Nanobody variants against a DUF768 domain-containing protein

The binder covers a mostly helical surface of a DUF768 domain-containing protein from the Rhizobium/Agrobacterium group. This surface combines hydrophobic side chains with aspartates and arginines, and it extends to the C-terminal tail of the sequence shown. Every structure here is computed, and every statement about binding is inferred from those models rather than measured.

Target sequence: MTSIYDRPIDTTSDASLLDAFTEACAQHGISPDGDDGCDLATILNRAFDRGITSKDALIALVLNLVTE

Starting nanobody (VHH): EVQLLESGGGEVQPGGSLRLSCAASGFTFDSLRESWYRQAPGKQREWVSYILGPGKTSYAESVKGRFTISRDNAKNTLYLQMSSLRAEDTAVYYCAKKVLFDDPGGELRVAPVWGQGTLVTVKP

In silico complex, binder last:
Amino acid sequence: MTSIYDRPIDTTSDASLLDAFTEACAQHGISPDGDDGCDLATILNRAFDRGITSKDALIALVLNLVTE
Amino acid sequence: EVQLLESGGGEVQPGGSLRLSCAASGFTFDSLRESWYRQAPGKQREWVSYILGPGKTSYAESVKGRFTISRDNAKNTLYLQMSSLRAEDTAVYYCAKKVLFDDPGGELRVAPVWGQGTLVTVKP
């Protein structure tokens, strides 16, 4: 399991990943340090590695996973 | 292949309690939201509860205060503790997980996985 905090944050894409994680945690009441935050980080890292790198796209993915 | 299997259903008197379990097997654990639904005879399936990781829970108004959703990560099992059961709770109960599929050679996709259901009957 890879934390978002394990990635460098010096690039625009890395900043978008951290921003998306932070915003998704806030939007959905997820503790970033707990088990559900770890699960979210895993999901976002996987999406990021598959080329979903914009903040808006990552937020939309999370919304799809947590609704309905 | 991810499979969900519900258990713990049965017949119970009004005011009674049951605990439903949903065991996941096969390819696991890229889900964030885990839910219970139910379908009474002749009605559409309705949402009952969800848990978002082990932290956030939500319930349909008709079950608030009587049902509790929980998860045991070590056993990879989702639970629904039902108490103060009423005749209107009679239904087939389903668990569902929204899963991110990362298929080799394919694109990422989000899709629900459903169990086959377990019957709860509340009798007078």

Numbering runs sequentially along each chain and follows no antibody scheme. In the starting model, binder L32 and R33 in CDR1 and L52 in CDR2 gather around target V66, while binder K56 reaches the backbone of target H28. In CDR3, K98 and V110 meet the target around N64, and D102, G106 and L108 surround target R50. Each mutant is made from the best design so far and compared with it.

1. D102W is predicted to impair binding and is dropped. In the starting design, this CDR3 aspartate lies against target R46 and R50 and forms salt bridges with both. Tryptophan is bulky and uncharged, so lost charge pairing is a likely cause, although the mutant has no reliable pose in which to check this.

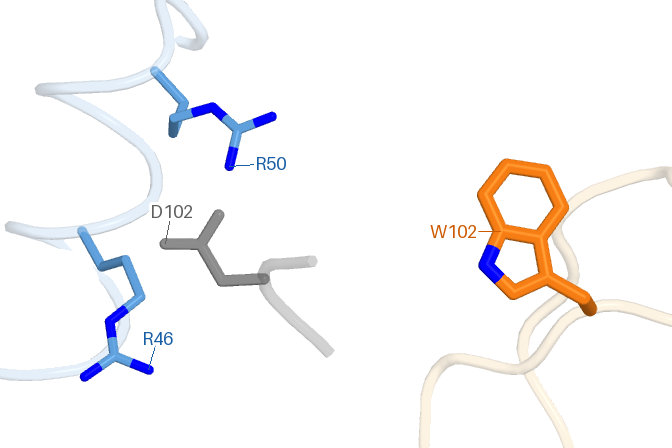
D102W near target R46 and R50, with the mutant laid onto the earlier design's pose, the old side chain gray, the new one orange and target residues blue. Each close-up shows one of several predicted models, with close polar atoms joined by dashes; the discussion ignores those that don't recur across predictions.

2. G55T scores above the starting design and becomes the best design so far. The CDR2 glycine has no steady contact with the target, whereas threonine offers a hydroxyl and hydrogen bonds to target D36. Binder L32 also gains packing against target L65, and binder R71 forms a salt bridge with target D39. The new hydrogen bond plausibly helps seat the loop on this acidic patch.

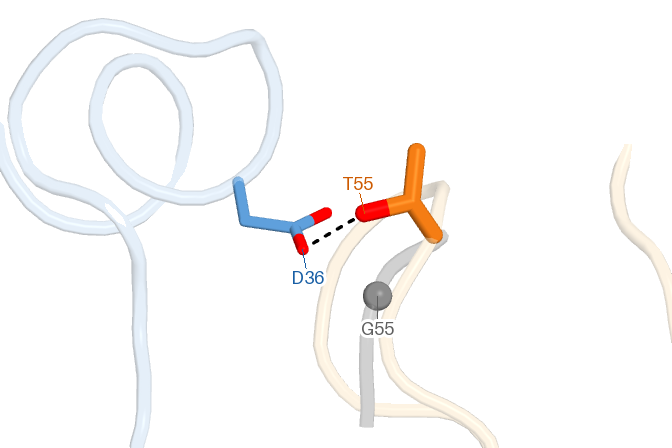
G55T in the binder, shown with target D36.

3. R33Y is strongly disfavored by the calculation, so arginine stays. Binder R33 hydrogen bonds to the backbone of target L65 and V66, lies along V66, T67 and E68, and pairs its charge with E68. The mutant cannot be placed with confidence. A rigid, neutral ring probably cannot follow the target's tail as the flexible, positive arginine does.

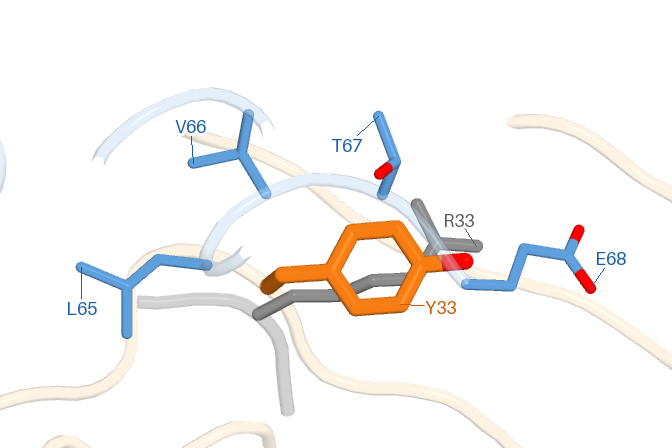
R33Y beside target L65, V66, T67 and E68.

4. With P54S, predicted affinity increases, and the edit is carried forward. The CDR2 proline rests against target D35 and D36, while serine hydrogen bonds to D36 through both its backbone and its side chain. Replacing proline frees a backbone NH and adds a hydroxyl, both suited to a carboxylate. This appears to outweigh the loss of the salt bridges from binder R33 to target E68 and from binder R71 to target D39.

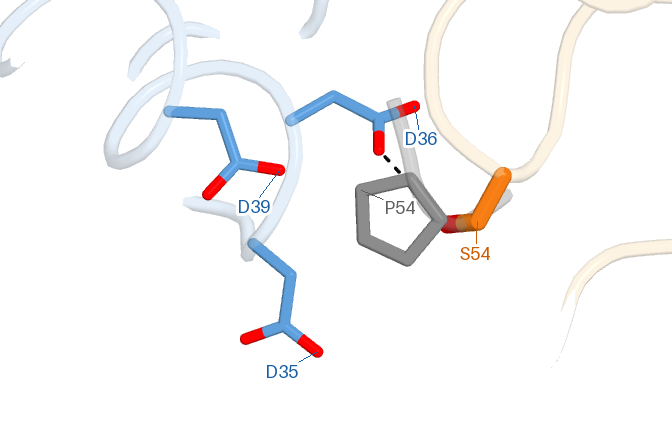
P54S with target D35, D36 and D39.

5. L32P scores about level with the best design so far and is not adopted. The CDR1 leucine touches target I43, L65 and V66, while proline touches D36 and V66. Binder F29 picks up target I43 and binder S31 picks up target L65. These neighbors may compensate for the leucine and for lost polar contacts, including the salt bridge between binder D30 and target R46.

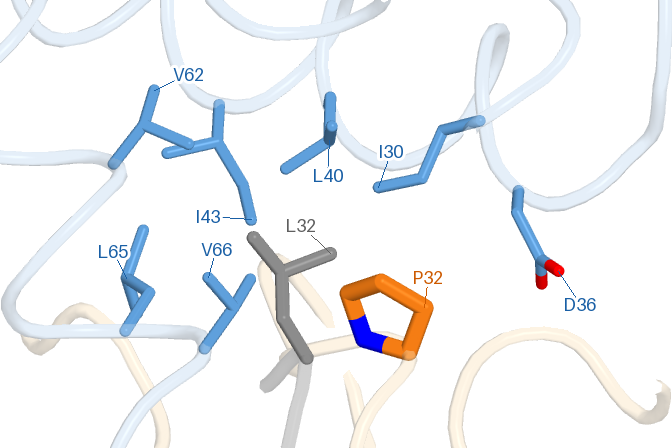
L32P among target residues including D36, I43, L65 and V66.

6. T55E+L108D is expected to hurt binding severely, and neither edit is kept. Binder T55 hydrogen bonds to target D36, and L108 in CDR3 leans on target A47 and R50. No dependable pose emerges for the mutant. Glutamate may repel D36, and aspartate gives up a hydrophobic contact, but their shares of the loss cannot be separated.

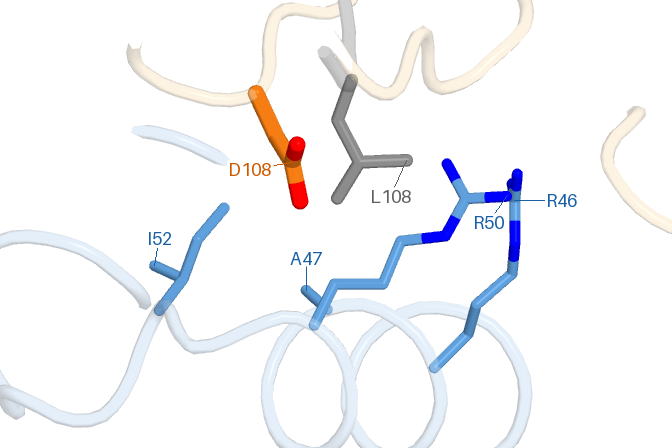
The L108D edit near target R46, A47, R50 and I52.

7. T55G scores far below the best design so far, which keeps its threonine. Returning to glycine removes the side chain that bonds to target D36 and leaves the binder's placement uncertain. The result agrees with mutant 2. With binder P54 now replaced by serine, glycine may also leave CDR2 too flexible.

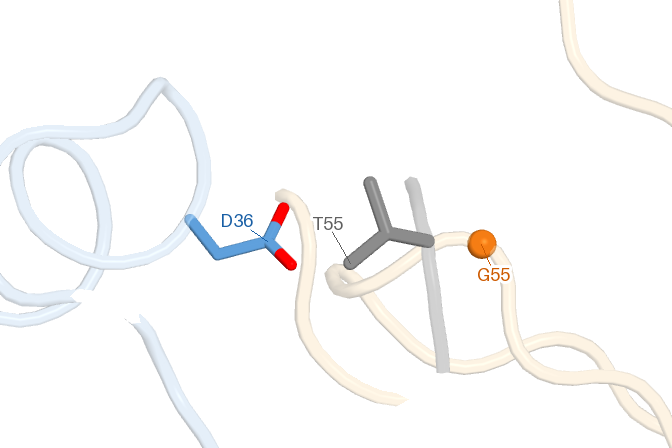
T55G in the binder, next to target D36.

8. Predicted affinity decreases sharply with G53R+L108W, and the pair is set aside. Binder G53 in CDR2 only grazes target D36, while binder L108 sits against target A47 and R50. Both edits add bulk, so crowding could override any attraction between the new arginine and D36. The mutant has no trustworthy pose, and either edit could be responsible.

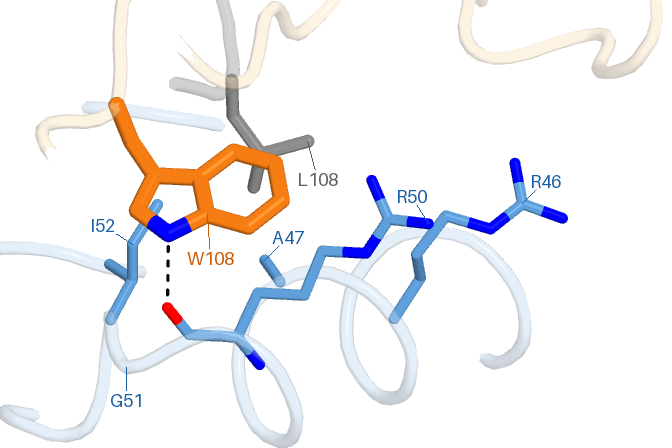
The L108W edit with target R46, A47, R50, G51 and I52.

9. L32V is predicted to impair binding greatly and is discarded. The binder's leucine reaches target I43, L65 and V66, whereas the valine mutant gives no clear binding arrangement. Shorter reach alone is an incomplete explanation, because proline is tolerated here. Valine may lose the packing without encouraging the CDR1 rearrangement seen with proline.

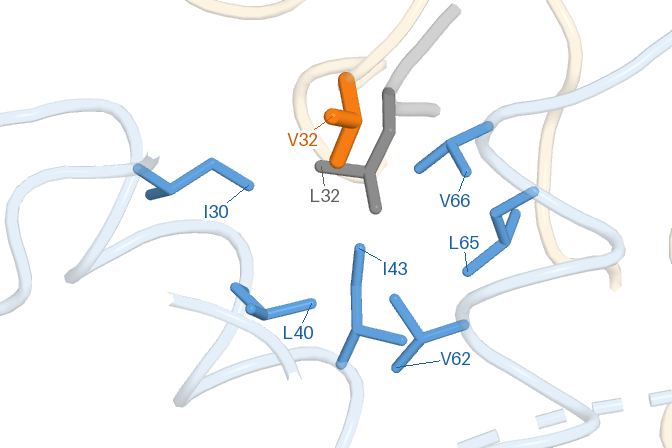
L32V amid target residues including L40, I43, L65 and V66.

10. T55S is disfavored by the calculation, so threonine remains. Serine keeps a hydroxyl but holds no steady contact with target D36. The salt bridge from binder D30 to target R46 and the backbone bond from binder R33 to target L65 also disappear, although R33 regains its salt bridge with target E68. Threonine's methyl group may help orient the hydroxyl.

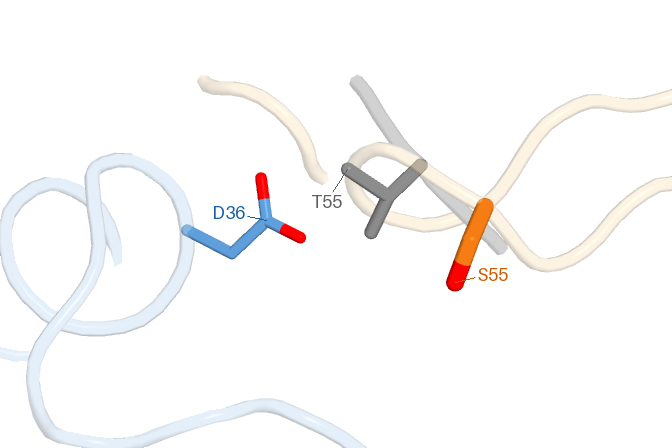
T55S in the binder, alongside target D36.

11. R33G is expected to hurt and is not retained. Where the binder's arginine runs along target L65 through E68, glycine only brushes L65. Binder Y50 gains a hydrogen bond to the backbone of target V66, and binder L32 shifts toward target D39 and L40, but binder T55 loses its bond to target D36. The rearrangement apparently cannot replace the arginine's hold on the tail.

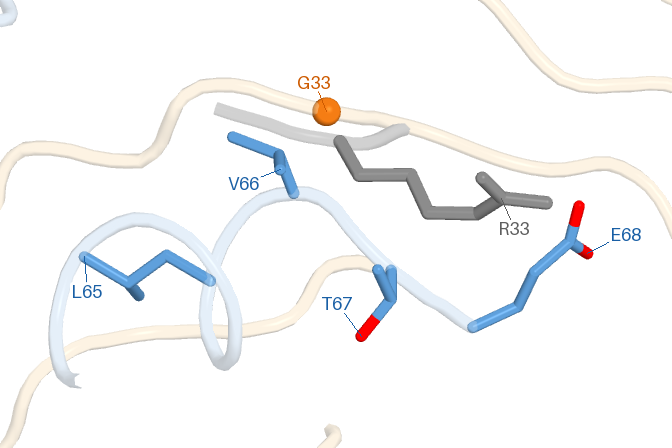
R33G with target L65, V66, T67 and E68.

12. L32F+L100M is predicted to improve binding and becomes the best design so far. In CDR1, phenylalanine keeps target I43 and V66, gives up L65, and extends to I30, D36, D39 and L40. In CDR3, methionine settles against target I43 and L61, which leucine only skims. Binder T55 also engages target D36 more closely, while binder S54 loses its side-chain bond to D36 and binder K56 its bond to target H28. A broad ring and a flexible chain seem to cover the hydrophobic surface better, though neither edit can be credited alone.

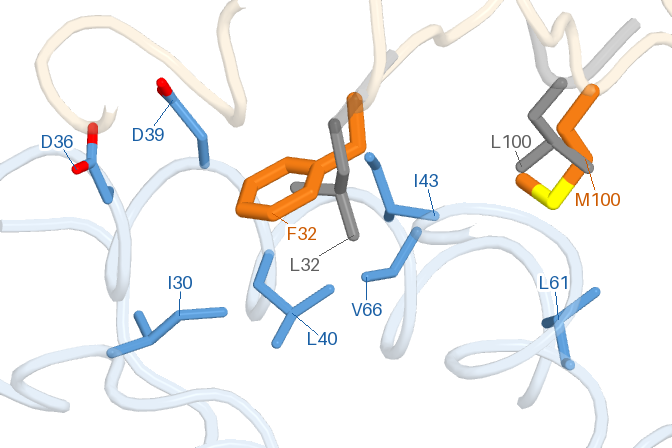
L32F+L100M with target I30, D36, D39, L40, I43, L61 and V66.

13. D30I+G106Y scores below the best design so far and is dropped. At binder position 30 in CDR1, isoleucine still touches target I43 and R46 but cannot form the salt bridge with R46. In CDR3, tyrosine preserves the glycine's backbone hydrogen bond to target R50. The missing charge pair is the most visible explanation, but replacing the loop glycine may have its own cost.

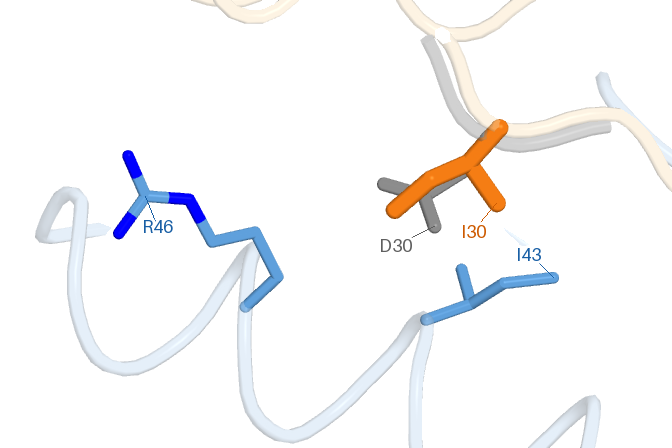
The binder's D30I edit beside target I43 and R46.

14. R33Q+M100V brings a large decrease in predicted affinity, and neither edit goes forward. Glutamine bonds to the backbone of target V66 and T67 but lacks the arginine's packing and its salt bridge to E68, which is present in the best design so far. Valine scarcely reaches target I43 and L65, whereas methionine rests on I43 and L61. Binder F32 also loses target L40 and I43, so both the tail and the hydrophobic patch may contribute to the loss.

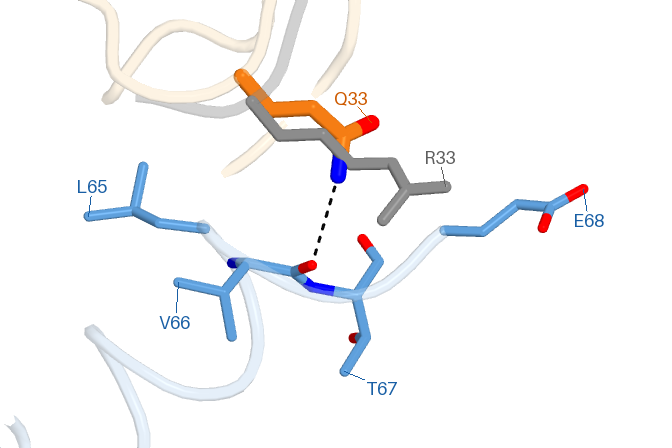
The R33Q edit near target L65, V66, T67 and E68.

15. The calculation disfavors V110N, and valine stays. This CDR3 valine lies against target N64 and L65, while asparagine contacts L61 instead. Binder K98 and M100 gain contact with target L65, but K98 loses its hydrogen bond to the side chain of target N64. A polar amide seems less suited to this partly hydrophobic spot.

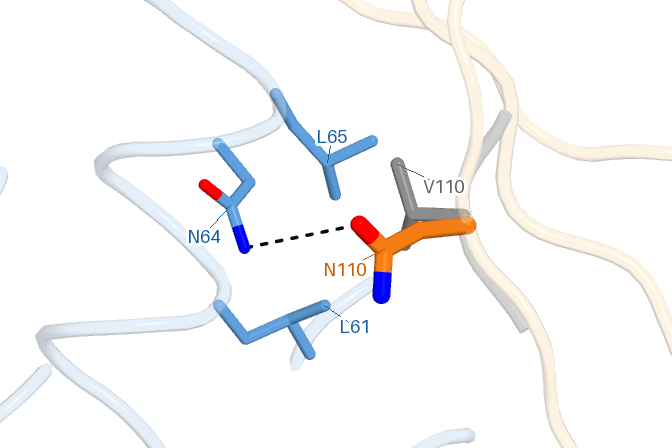
V110N with target L61, N64 and L65.

16. T55N is expected to hurt binding substantially and is rejected. The binder's threonine now nestles against target D36 and bonds to it through both backbone and side chain. Asparagine can also donate hydrogen bonds, yet the mutant yields no convincing pose. Together with the serine and glycine results, this suggests that threonine's shape matters as well as its polarity.

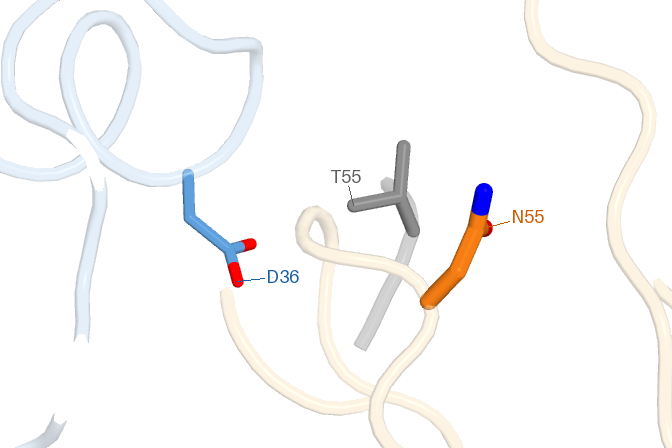
T55N in the binder, shown beside target D36.

17. F32M+K98T scores far below the best design so far, which stays unchanged. Methionine touches target I43, L65 and V66 but gives up the ring's reach to I30, D36, D39 and L40. In CDR3, lysine hydrogen bonds to the side chain of target N64 and the backbone of N64 and T67, whereas threonine only rests on L65. Lysine suits the exposed carbonyls at a helix end, so the loss could come from these bonds, the reduced packing, or both.

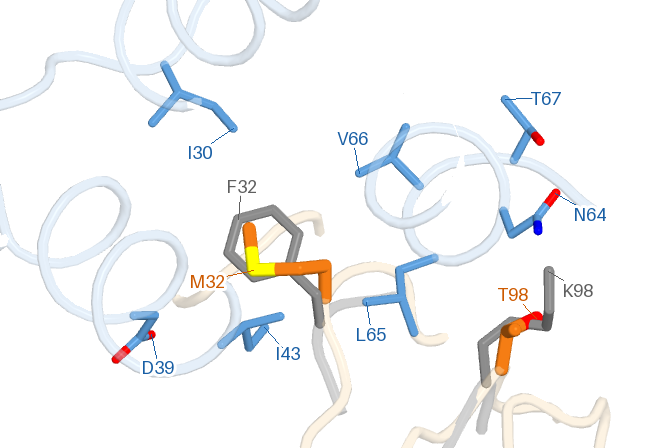
F32M+K98T with target I30, D39, I43, N64, L65, V66 and T67.

18. S31M+S54N is strongly disfavored by the calculation and is not kept. Binder S31 in CDR1 hardly meets target I43, while methionine lies against D36, D39 and I43. In CDR2, asparagine keeps the backbone bond to target D36 but loses the serine's bond to D39. Binder F29 gains packing, while binder D30 loses target I43 and R46, salt bridge included. The added packing may displace more useful interactions, though the effects of the edits are not separable.

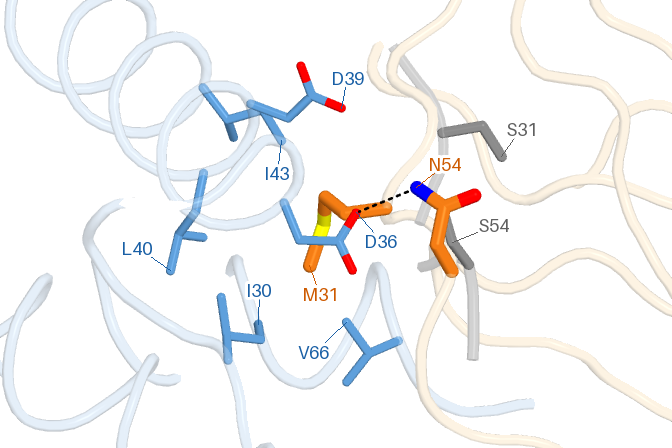
S31M+S54N with target I30, D36, D39, L40, I43 and V66, the old binder laid onto the new pose.

The best design overall is mutant 12, which carries L32F+P54S+G55T+L100M. It scores far above the starting design, and its interface is predicted with confidence.

Final sequence: EVQLLESGGGEVQPGGSLRLSCAASGFTFDSFRESWYRQAPGKQREWVSYILGSTKTSYAESVKGRFTISRDNAKNTLYLQMSSLRAEDTAVYYCAKKVMFDDPGGELRVAPVWGQGTLVTVKP

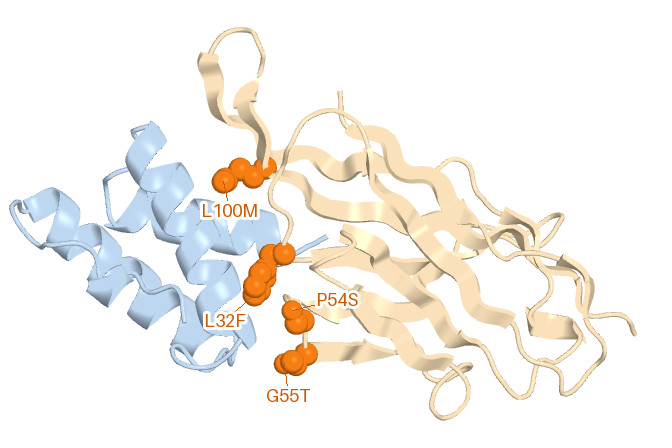
The whole final complex, with the target pale blue, the binder pale orange and the side chains that differ from the start as orange spheres.

The predictions favor a binder that covers the target's hydrophobic patch and matches the polar groups around it. On the patch formed by target L40, I43, L61 and V66, they prefer binder F32 and M100, an aromatic ring and a flexible hydrophobic chain introduced together. At target D36 and D39, they favor small hydrogen-bond donors in CDR2, with serine over proline at position 54 and threonine over every alternative tried at 55. The target's C-terminal end is best served by long, positive side chains, binder R33 and probably K98, with nonpolar V110 beside them. Target R46 and R50 call for acidic partners, binder D102 and probably D30.

The calculations argue against removing those charges, replacing binder T55, or placing valine at binder position 32 or asparagine at 110. Extra bulk at binder positions 31, 53, 54, 106 and 108, a negative charge at 108 and valine at 100 also warrant caution, although that evidence comes only from paired edits.